# Design review: a minibinder for a bacterial glyoxalase-like domain-containing protein

Target sequence: MEILNILVRRYLPLADLDEAVRFYEGLIGQKARLRFDYPRYNLRLAQVGSILFVAGTAEGLAPFLETQATFMVEDIEGYARYLPTIGAEVLAPPKAVPTGWNMLVRHPDGMRVEYVEHRDKHPADRMSKAEAPGRIFSGG

Starting binder, 66 residues: SATFNGIEYDPNDPEEVMIVIEYKFQQLQKVGTLGSQEDFEELAKEYGMTYDEAMEELDKFLKSKQ

This is the structural model for those sequences.
């Protein structure tokens, strides 16, 4: 079992995302590694360091607002067994999606956290990462 | 060529397309627990797939990299 990264969620309106990303890029000294424009999906996502921006409409964001962090992990089934033994509650058990597994947990202090394991684990899943190249390459 | 997140790729190269698809699904997964299946379905549809087809094609792709 390992926690690879803790992503702090920053919820905001769609119109505010670009300015917020610029502010945190300047503050943290890193370019956004992840920047998606999904207007048709109610979400726009961006990540600067360990800040995960989740932009949407008020209605689209409402189901997510109580979740304060995304924990990127290795061995999510291990965490599903372990977390209840230390006072956490598994609100939704590990569920498969195309790229891995998600679980929803409430920690003993009331923090709601989304646990995420990728099937294909990359150095980018960890807290620090070199910037992406200008062209997509497989392997390596 | 096409561009995703400032990165160029060849939209006619099936392997490069699958790398981009995997990356997009991984990002959406970061907020994946509540109401996200519709978002995964819409993303798969952008590439001409159902959700089940995306599950199957990504499974094949990820296994081919092992």
């Amino acid at each position: 079992m390992e926690i690879l990264n803790i992503l702090v969620r920053r919820y905001l309106p769609l119109a505010d995302l670009d300015e917020a990303v610029r502010f945190y890029e300047g503050l943290i000294g890193q370019k956004a590694r992840l920047r998606f424009d999904y207007p048709r999906y109610n979400l726009r996502l961006a990540q600067v360091g360990s800040i995960l921006f989740v932009a949407g409409t008020a209605e689209g964001l409402a189901p997510f607002l109580e979740t304060q962090a995304t924990f990127m992990v290795e061995d999510i089934e291990g965490y599903a067994r372990y977390l209840p033994t230390i006072g956490a509650e598994v609100l939704a058990p590990p569920k498969a999606v195309p790229t891995g597994w998600n679980m929803l947990v409430r920690h003993p202090d009331g923090m709601r956290v989304e646990y995420v394991e990728h099937r294909d684990k990359h150095p980018a899943d960890r807290m620090s990462k070199a910037e992406a190249p200008g062209r997509i390459f497989s392997g390596g | 060529s096409a561009t995703f997140n400032g990165i160029e790729y060849d939209p006619n190269d099936p392997e490069e397309v699958m790398i981009v698809i995997e990356y997009k699904f991984q990002q959406l997964q970061k907020v994946g627990t509540l109401g996200s299946q519709e978002d995964f379905e819409e993303l798969a549809k952008e590439y001409g797939m159902t959700y089940d087809e995306a599950m199957e094609e990504l499974d094949k792709f990820l296994k081919s990299k092992q």

The site on this glyoxalase-like protein is a set of strands bordered by loops. The binder has three helices, and its first places Gln29 and Lys30 against the target's strands. Target residues Val97, Pro98 and Thr99 form one flank, with Arg119 and Asp120 nearby, while Phe36, Tyr38, Arg40 and Tyr41 form another. Every structure and binding outcome here comes from a model, and none has been measured.

All mutations are in the binder. Each variant is built on and compared with the working design, the best one up to that point.

## 1. Gln29→Pro and Leu34→Ile

This pair is computed to be strongly unfavorable. Binder Gln29, in the first helix, hydrogen-bonds to target Thr99 and Asn102 and the backbone of Trp101 and Glu117, while the binder's loop residue Leu34 rests against target Pro63. The variant has no reliable binding mode. Proline removes the side-chain amide and tends to disrupt helices, but this variant cannot apportion the blame.

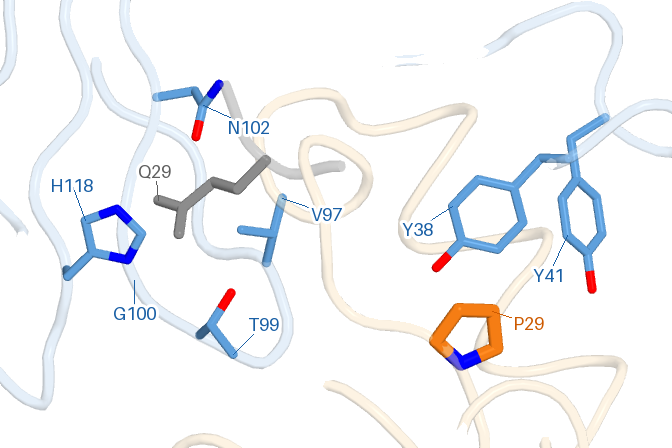
Gln29→Pro laid onto the working design's pose near target Val97, Thr99 and Asn102, with the old side chain gray, the new one orange and target residues blue. The close-ups each come from a single predicted structure, whose polar contacts are dashed; only those that persist from model to model count as bonds in the text.

## 2. Asp59→Arg

The charge reversal is computed to be highly unfavorable. Asp59, in the binder's third helix, forms a salt bridge with target Arg119, whereas arginine finds no lasting partner. The binder moves, losing contacts from its Phe4 and Asn5 to target Phe36 and Arg35. Replacing an attraction with a repulsion is the likely cause.

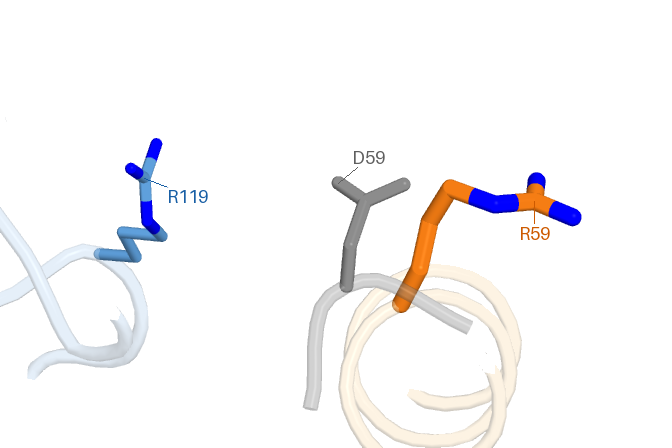
Asp59→Arg beside target Arg119.

## 3. Leu58→Gly

Glycine here is computed to be very unfavorable. Leu58 reaches from the binder's third helix to target Pro98, and without it the model cannot place the binder with confidence. Glycine probably both uncovers the nonpolar proline ring and loosens the helix.

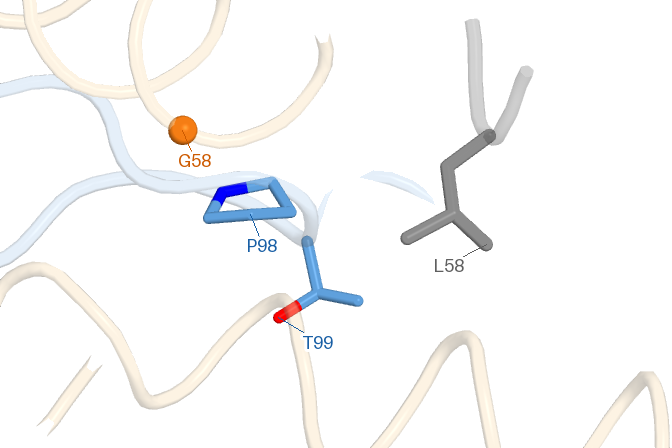
Leu58→Gly overlaid on the working design's pose, with target Pro98 and Thr99.

## 4. Gln26→Val

The computed effect is strongly unfavorable. Gln26, in the binder's first helix, lies against target Thr99 and His118 and hydrogen-bonds to the backbone of Asp120. No dependable complex emerges with valine, which is shorter and has no polar group. The missing hydrogen bond is a plausible reason.

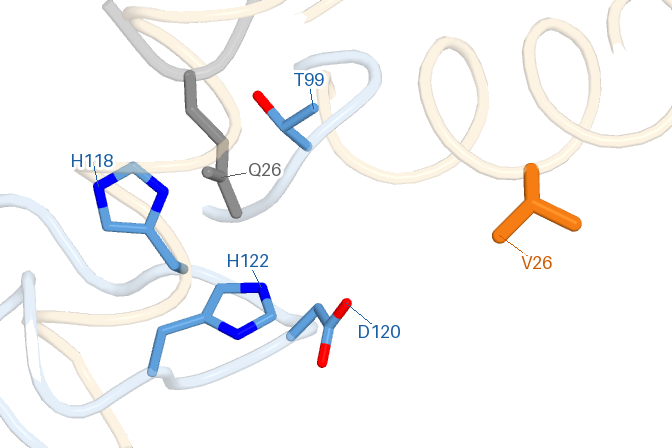
Gln26→Val set on the working design's pose, among target Thr99, His118 and Asp120.

## 5. Lys24→Leu

This mutation is computed to be unfavorable by a wide margin. Binder Lys24, in the first helix, only grazes target Phe36 and Tyr38. Leucine might seem a good match for those rings, yet the variant's placement is uncertain. The contacts do not explain the loss.

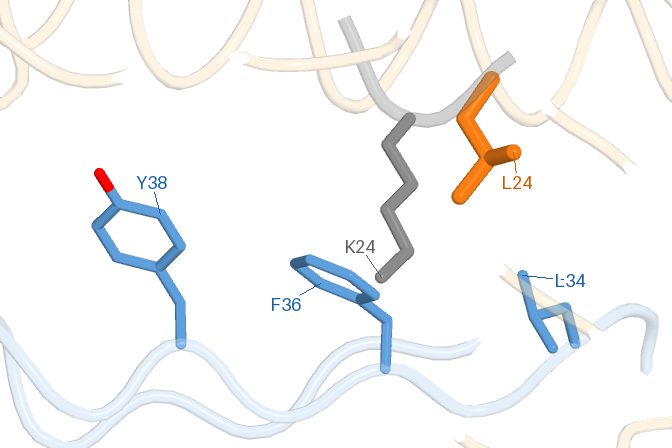
Lys24→Leu near target Leu34, Phe36 and Tyr38.

## 6. Glu46→Trp

Tryptophan at this position is computed to be highly unfavorable. Glu46, in the binder's second helix, makes a salt bridge with target Arg40 and a hydrogen bond with Tyr41. The variant lacks a credible docked structure. A bulky, neutral ring cannot reproduce the carboxylate's pairing, which may account for the result.

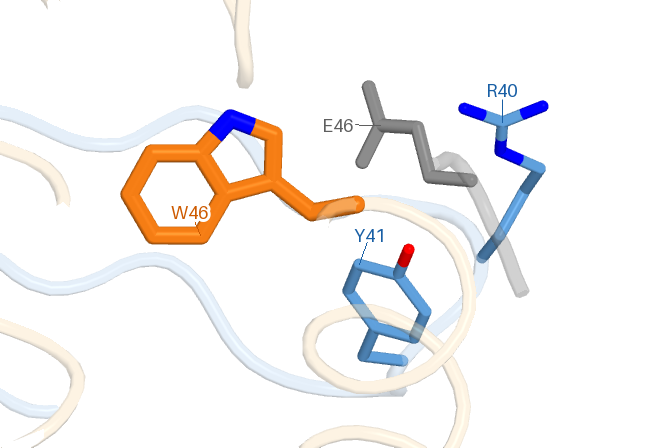
Glu46→Trp superposed on the working design's pose, beside target Arg40 and Tyr41.

## 7. Ser36→Asp

The variant is computed to be far less favorable than the working design. Ser36 sits in the loop after the binder's first helix and merely brushes target Phe64. With aspartate, the binding mode becomes unreliable. A charge may sit poorly beside that ring, but so faint a contact explains little.

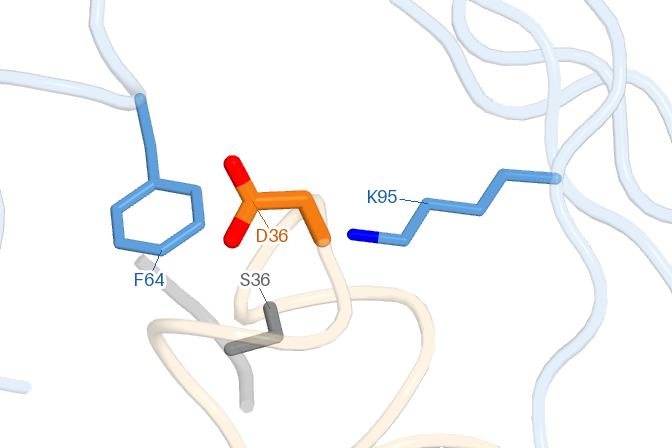
Ser36→Asp laid onto the working design's pose, with target Phe64 and Lys95.

## 8. Leu34→Ile

On its own, this mutation is computed to be strongly unfavorable. Binder Leu34 touches target Pro63, and isoleucine leaves the model unsure where the binder belongs. The two side chains are equally large and similarly nonpolar, so branching next to the backbone may be what the loop cannot accommodate. This mutation could explain variant 1, leaving the separate cost of proline unknown.

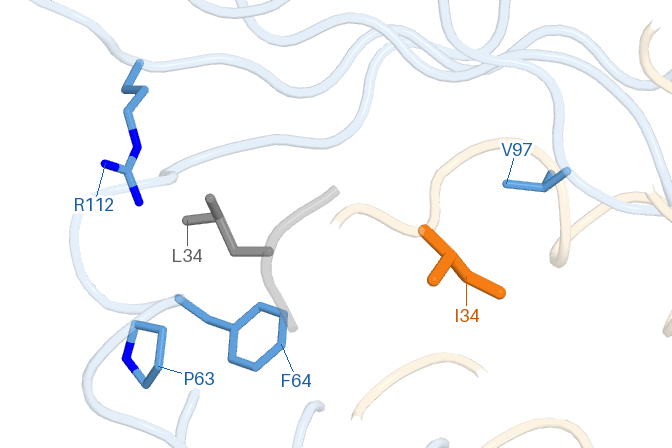
Leu34→Ile overlaid on the working design's pose, near target Pro63 and Phe64.

## 9. Gln27→Leu

This exchange is computed to be about neutral. Gln27, in the binder's first helix, contacts target Leu34 and Phe36; leucine keeps both and adds Arg35 and Leu45. Elsewhere, binder Phe4 leaves target Phe36, and binder Tyr23 loses its hydrogen bond to the backbone of target Arg33. The gains and losses appear to cancel, and the working design keeps glutamine.

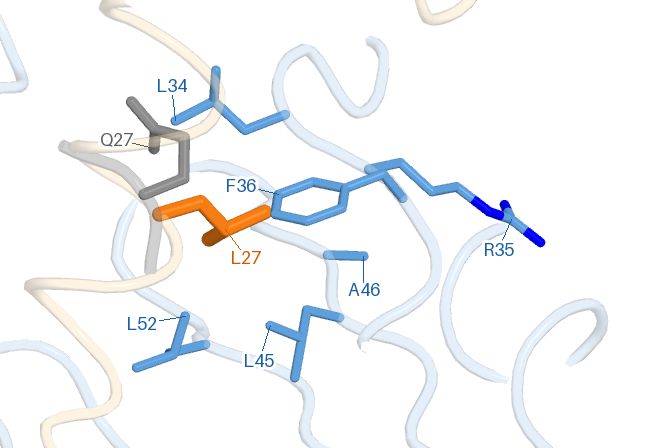
Gln27→Leu with target Leu34, Arg35, Phe36 and Leu45.

## 10. Phe25→Tyr and Lys65→Ile

Together these are computed to be very unfavorable. The binder's first-helix Phe25 covers target Pro98 and Thr99, and its third-helix Lys65 forms a salt bridge with target Asp120. The variant cannot be docked convincingly. The added hydroxyl may crowd a snug contact, and isoleucine cannot pair with an acid; either or both could be responsible.

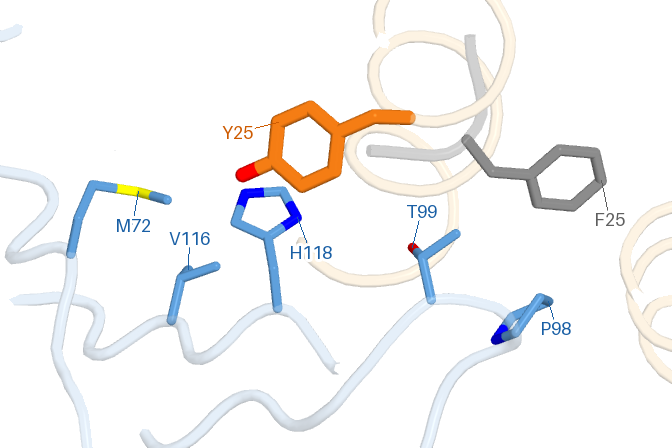
Phe25→Tyr set on the working design's pose, near target Pro98, Thr99 and His118.

## 11. Leu34→Asn and Glu42→Leu

The computed outcome for this pair is heavily unfavorable. Binder Leu34 meets target Pro63, while Glu42, in the binder's second helix, leans on target Tyr41 and hydrogen-bonds to it through its own backbone. No trustworthy arrangement is found for the variant. Alongside variant 8, this is consistent with a need for leucine's particular shape at position 34, although Leu42 may contribute.

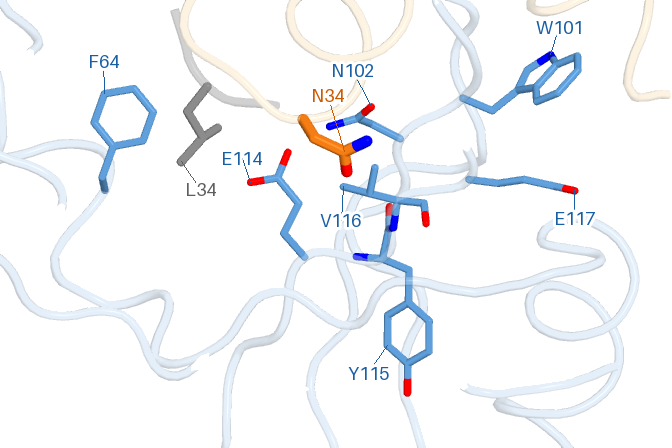
Leu34→Asn superposed on the working design's pose, with target Phe64, Asn102 and Glu114.

## 12. Phe4→Ile and Gln29→Trp

These mutations are computed to be strongly unfavorable in combination. Phe4, in the binder's first strand, contacts target Phe36, and binder Gln29 nestles against target Val97 and Val116 amid its hydrogen bonds. The variant's position is unresolved. Like proline, tryptophan lacks the amide those bonds largely rely on, but neither replacement is tested alone.

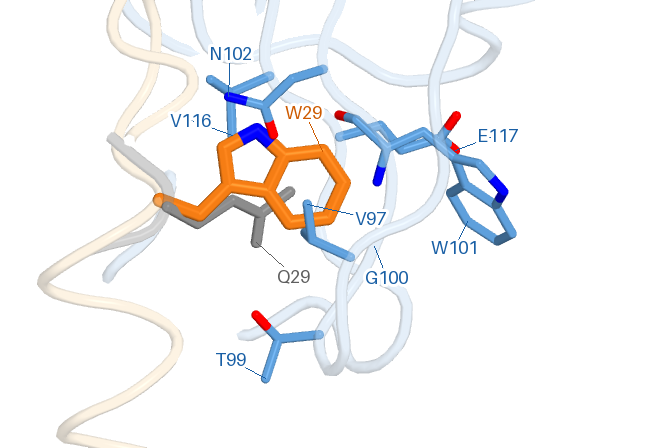
Gln29→Trp laid onto the working design's pose, among target Val97, Thr99, Asn102 and Val116.

## 13. Gln26→Leu

Leucine is computed to be highly unfavorable here. As with valine, the model finds no secure fit to replace the contacts of binder Gln26 with target Thr99, His118 and Asp120. Leucine is closer to glutamine in size and suits a helix well, so the shared problem is more likely the loss of the amide that bonds to the target backbone.

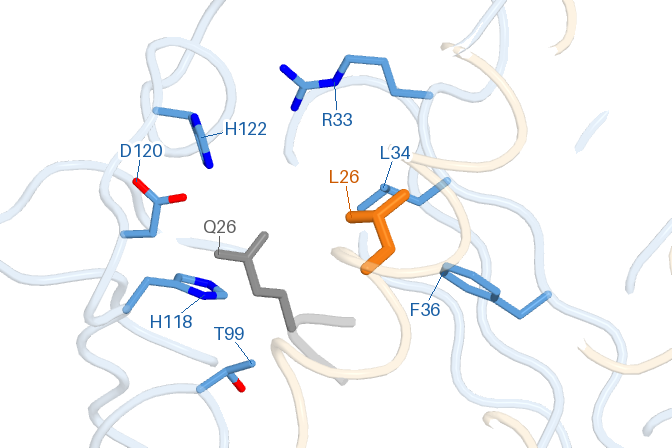
Gln26→Leu overlaid on the working design's pose, with target Thr99, His118 and Asp120.

## 14. Leu62→Tyr

This mutation is computed to be favorable. Leu62, in the binder's third helix, lies against target Arg119 and Asp120; tyrosine keeps both and also reaches Thr99. Its broad ring and hydroxyl plausibly suit this polar edge better than leucine does.

Farther away, binder Asp39 gains a hydrogen bond to target Tyr38, and the backbone of binder Gly35 gains one to target Lys95. Binder Phe4, Asn5 and Ile7 lose their packing against the target. This variant becomes the working design.

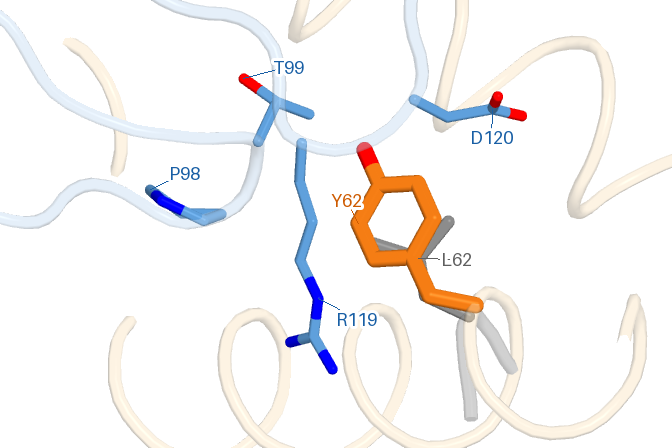
Leu62→Tyr beside target Thr99, Arg119 and Asp120.

## 15. Ile7→Ser and Glu42→Trp

The pair is computed to be favorable. Position 7, in the binder's second strand, has no persistent target contact as either residue. Binder Glu42 now rests on target Arg40, whereas tryptophan spreads across target Phe36, Tyr38 and Pro39, a set of rings well suited to a large aromatic side chain.

Binder Glu22 and Tyr23 pick up target Thr99 and His122, respectively, although binder Asn5 and Tyr23 lose hydrogen bonds to the target backbone and binder Lys30 approaches the like-charged target Arg33. The contacts point toward Trp42, but its contribution is not isolated. Both mutations enter the working design.

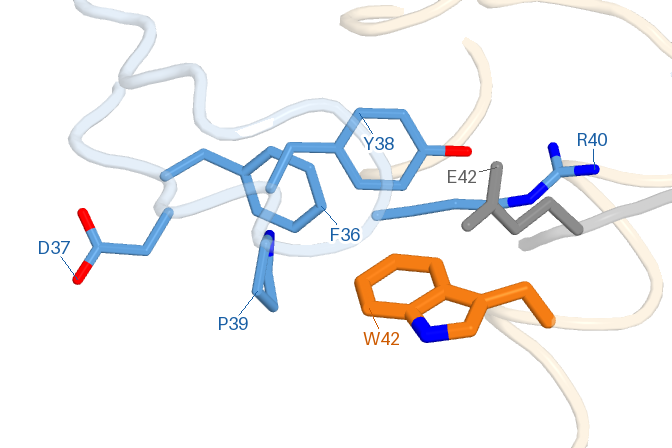
Glu42→Trp with target Phe36, Tyr38, Pro39 and Arg40.

## 16. Phe40→Val

The smaller side chain is computed to be very unfavorable. Phe40, in the binder's second helix, sits against target Pro98. Valine holds no contact with the target, and the binder adopts another orientation. As with Leu58, nonpolar bulk beside this proline seems to help hold the binder in place.

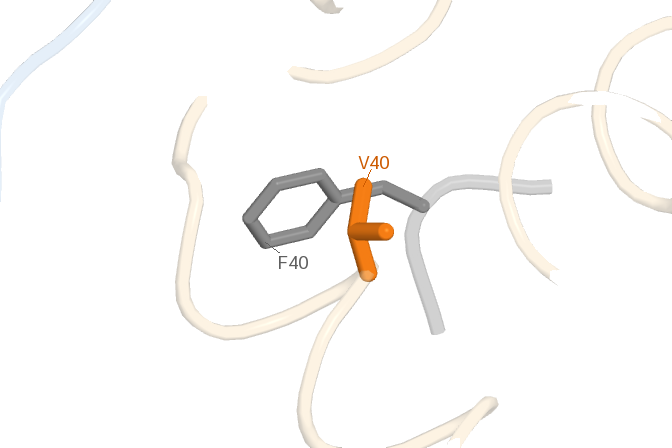
Phe40→Val with the old binder laid onto the variant's pose and no target residue near enough to draw.

## 17. Trp42→Glu and Tyr62→Leu

Restoring these starting residues is computed to be strongly unfavorable. At binder position 42, the contacts with target Phe36, Tyr38 and Pro39 give way to a glancing one with Arg40. Binder Leu62 still meets target Arg119 and adds Asp120, but the binder shifts, and its Glu22, Leu28 and Phe61 lose their packing. Ser7 evidently cannot sustain the gains without the two aromatic residues, whose shares are not separated here.

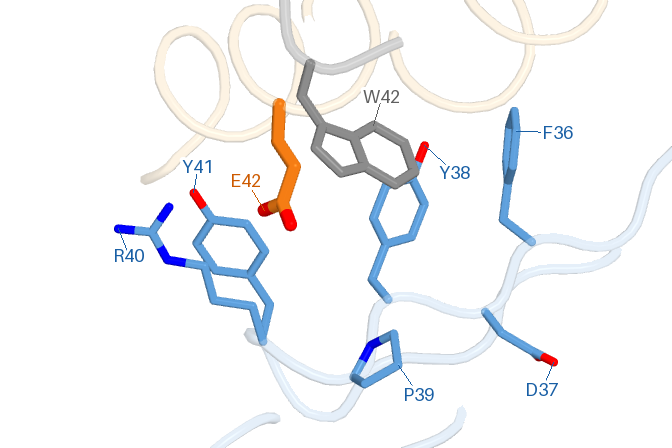
Trp42→Glu near target Phe36, Tyr38, Pro39 and Arg40.

## 18. Glu22→Asp

Shortening this acid is computed to be unfavorable. Glu22, in the binder's first helix, touches target Thr99 while lying near the like-charged Asp120. Aspartate stays near that charge but loses the threonine contact, probably for lack of reach. Binder Gln26 also loses its bond to the backbone of target Asp120, and new contacts from binder Asn5 and Ser7 apparently do not compensate. Glu22 stays.

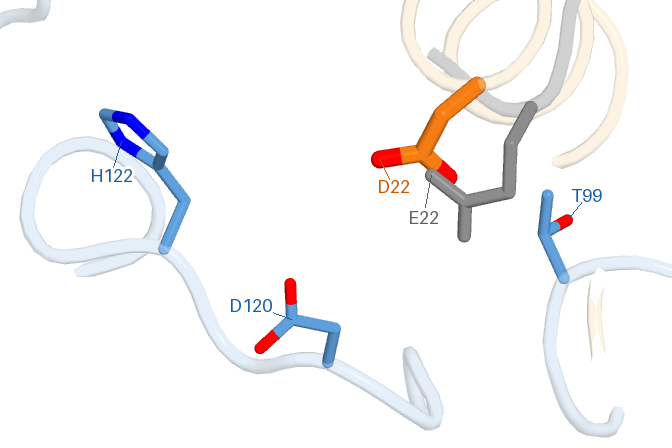
Glu22→Asp with target Thr99, Asp120 and His122.

## The resulting design and what the target wants

The best design is variant 15, carrying Ile7→Ser, Glu42→Trp and Leu62→Tyr. It is computed to be far more favorable than the start, and its interface is modelled with confidence.

Final sequence: SATFNGSEYDPNDPEEVMIVIEYKFQQLQKVGTLGSQEDFEWLAKEYGMTYDEAMEELDKFYKSKQ

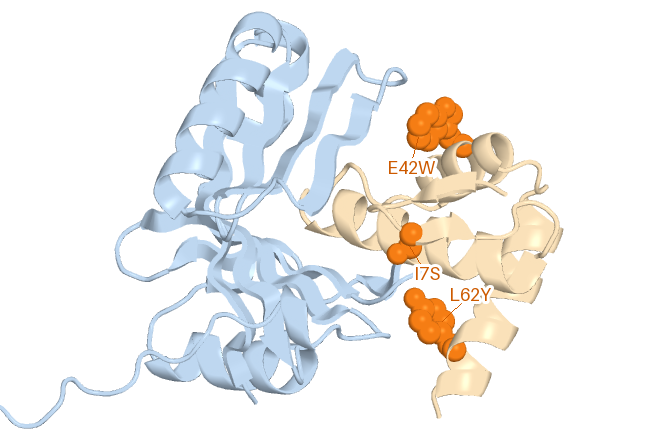
The whole final complex, with the target pale blue, the binder pale orange and side chains that differ from the start as orange spheres.

The predictions favor a polar center on the binder's first helix. Gln26 offers an amide to the backbone of target Asp120, and Gln29 bonds with target Thr99, Asn102 and His118. Binder Lys30, never varied, bonds with target Arg9, Gln47 and Thr70.

Around that center they favor large nonpolar side chains. Binder Phe25, Phe40 and Leu58 cover target Pro98, and binder Leu34 ends up among target Tyr38, Tyr41, Leu43, Leu45 and Phe64. Aromatic residues are preferred at the edges: binder Tyr62 against target Arg119 and, with less direct evidence, binder Trp42 against target Phe36, Tyr38 and Pro39. Binder Lys65 supplies a positive partner for target Asp120, while binder position 27 accepts glutamine or leucine.

The predictions argue against a nonpolar residue at binder position 26, shorter side chains at 22, 40 or 58, and a positive charge at 59, facing target Arg119. On the starting design they also disfavor Leu24, Asp36, Trp46 and even the conservative Ile34, so neither a faint contact nor a similar side chain makes a mutation safe.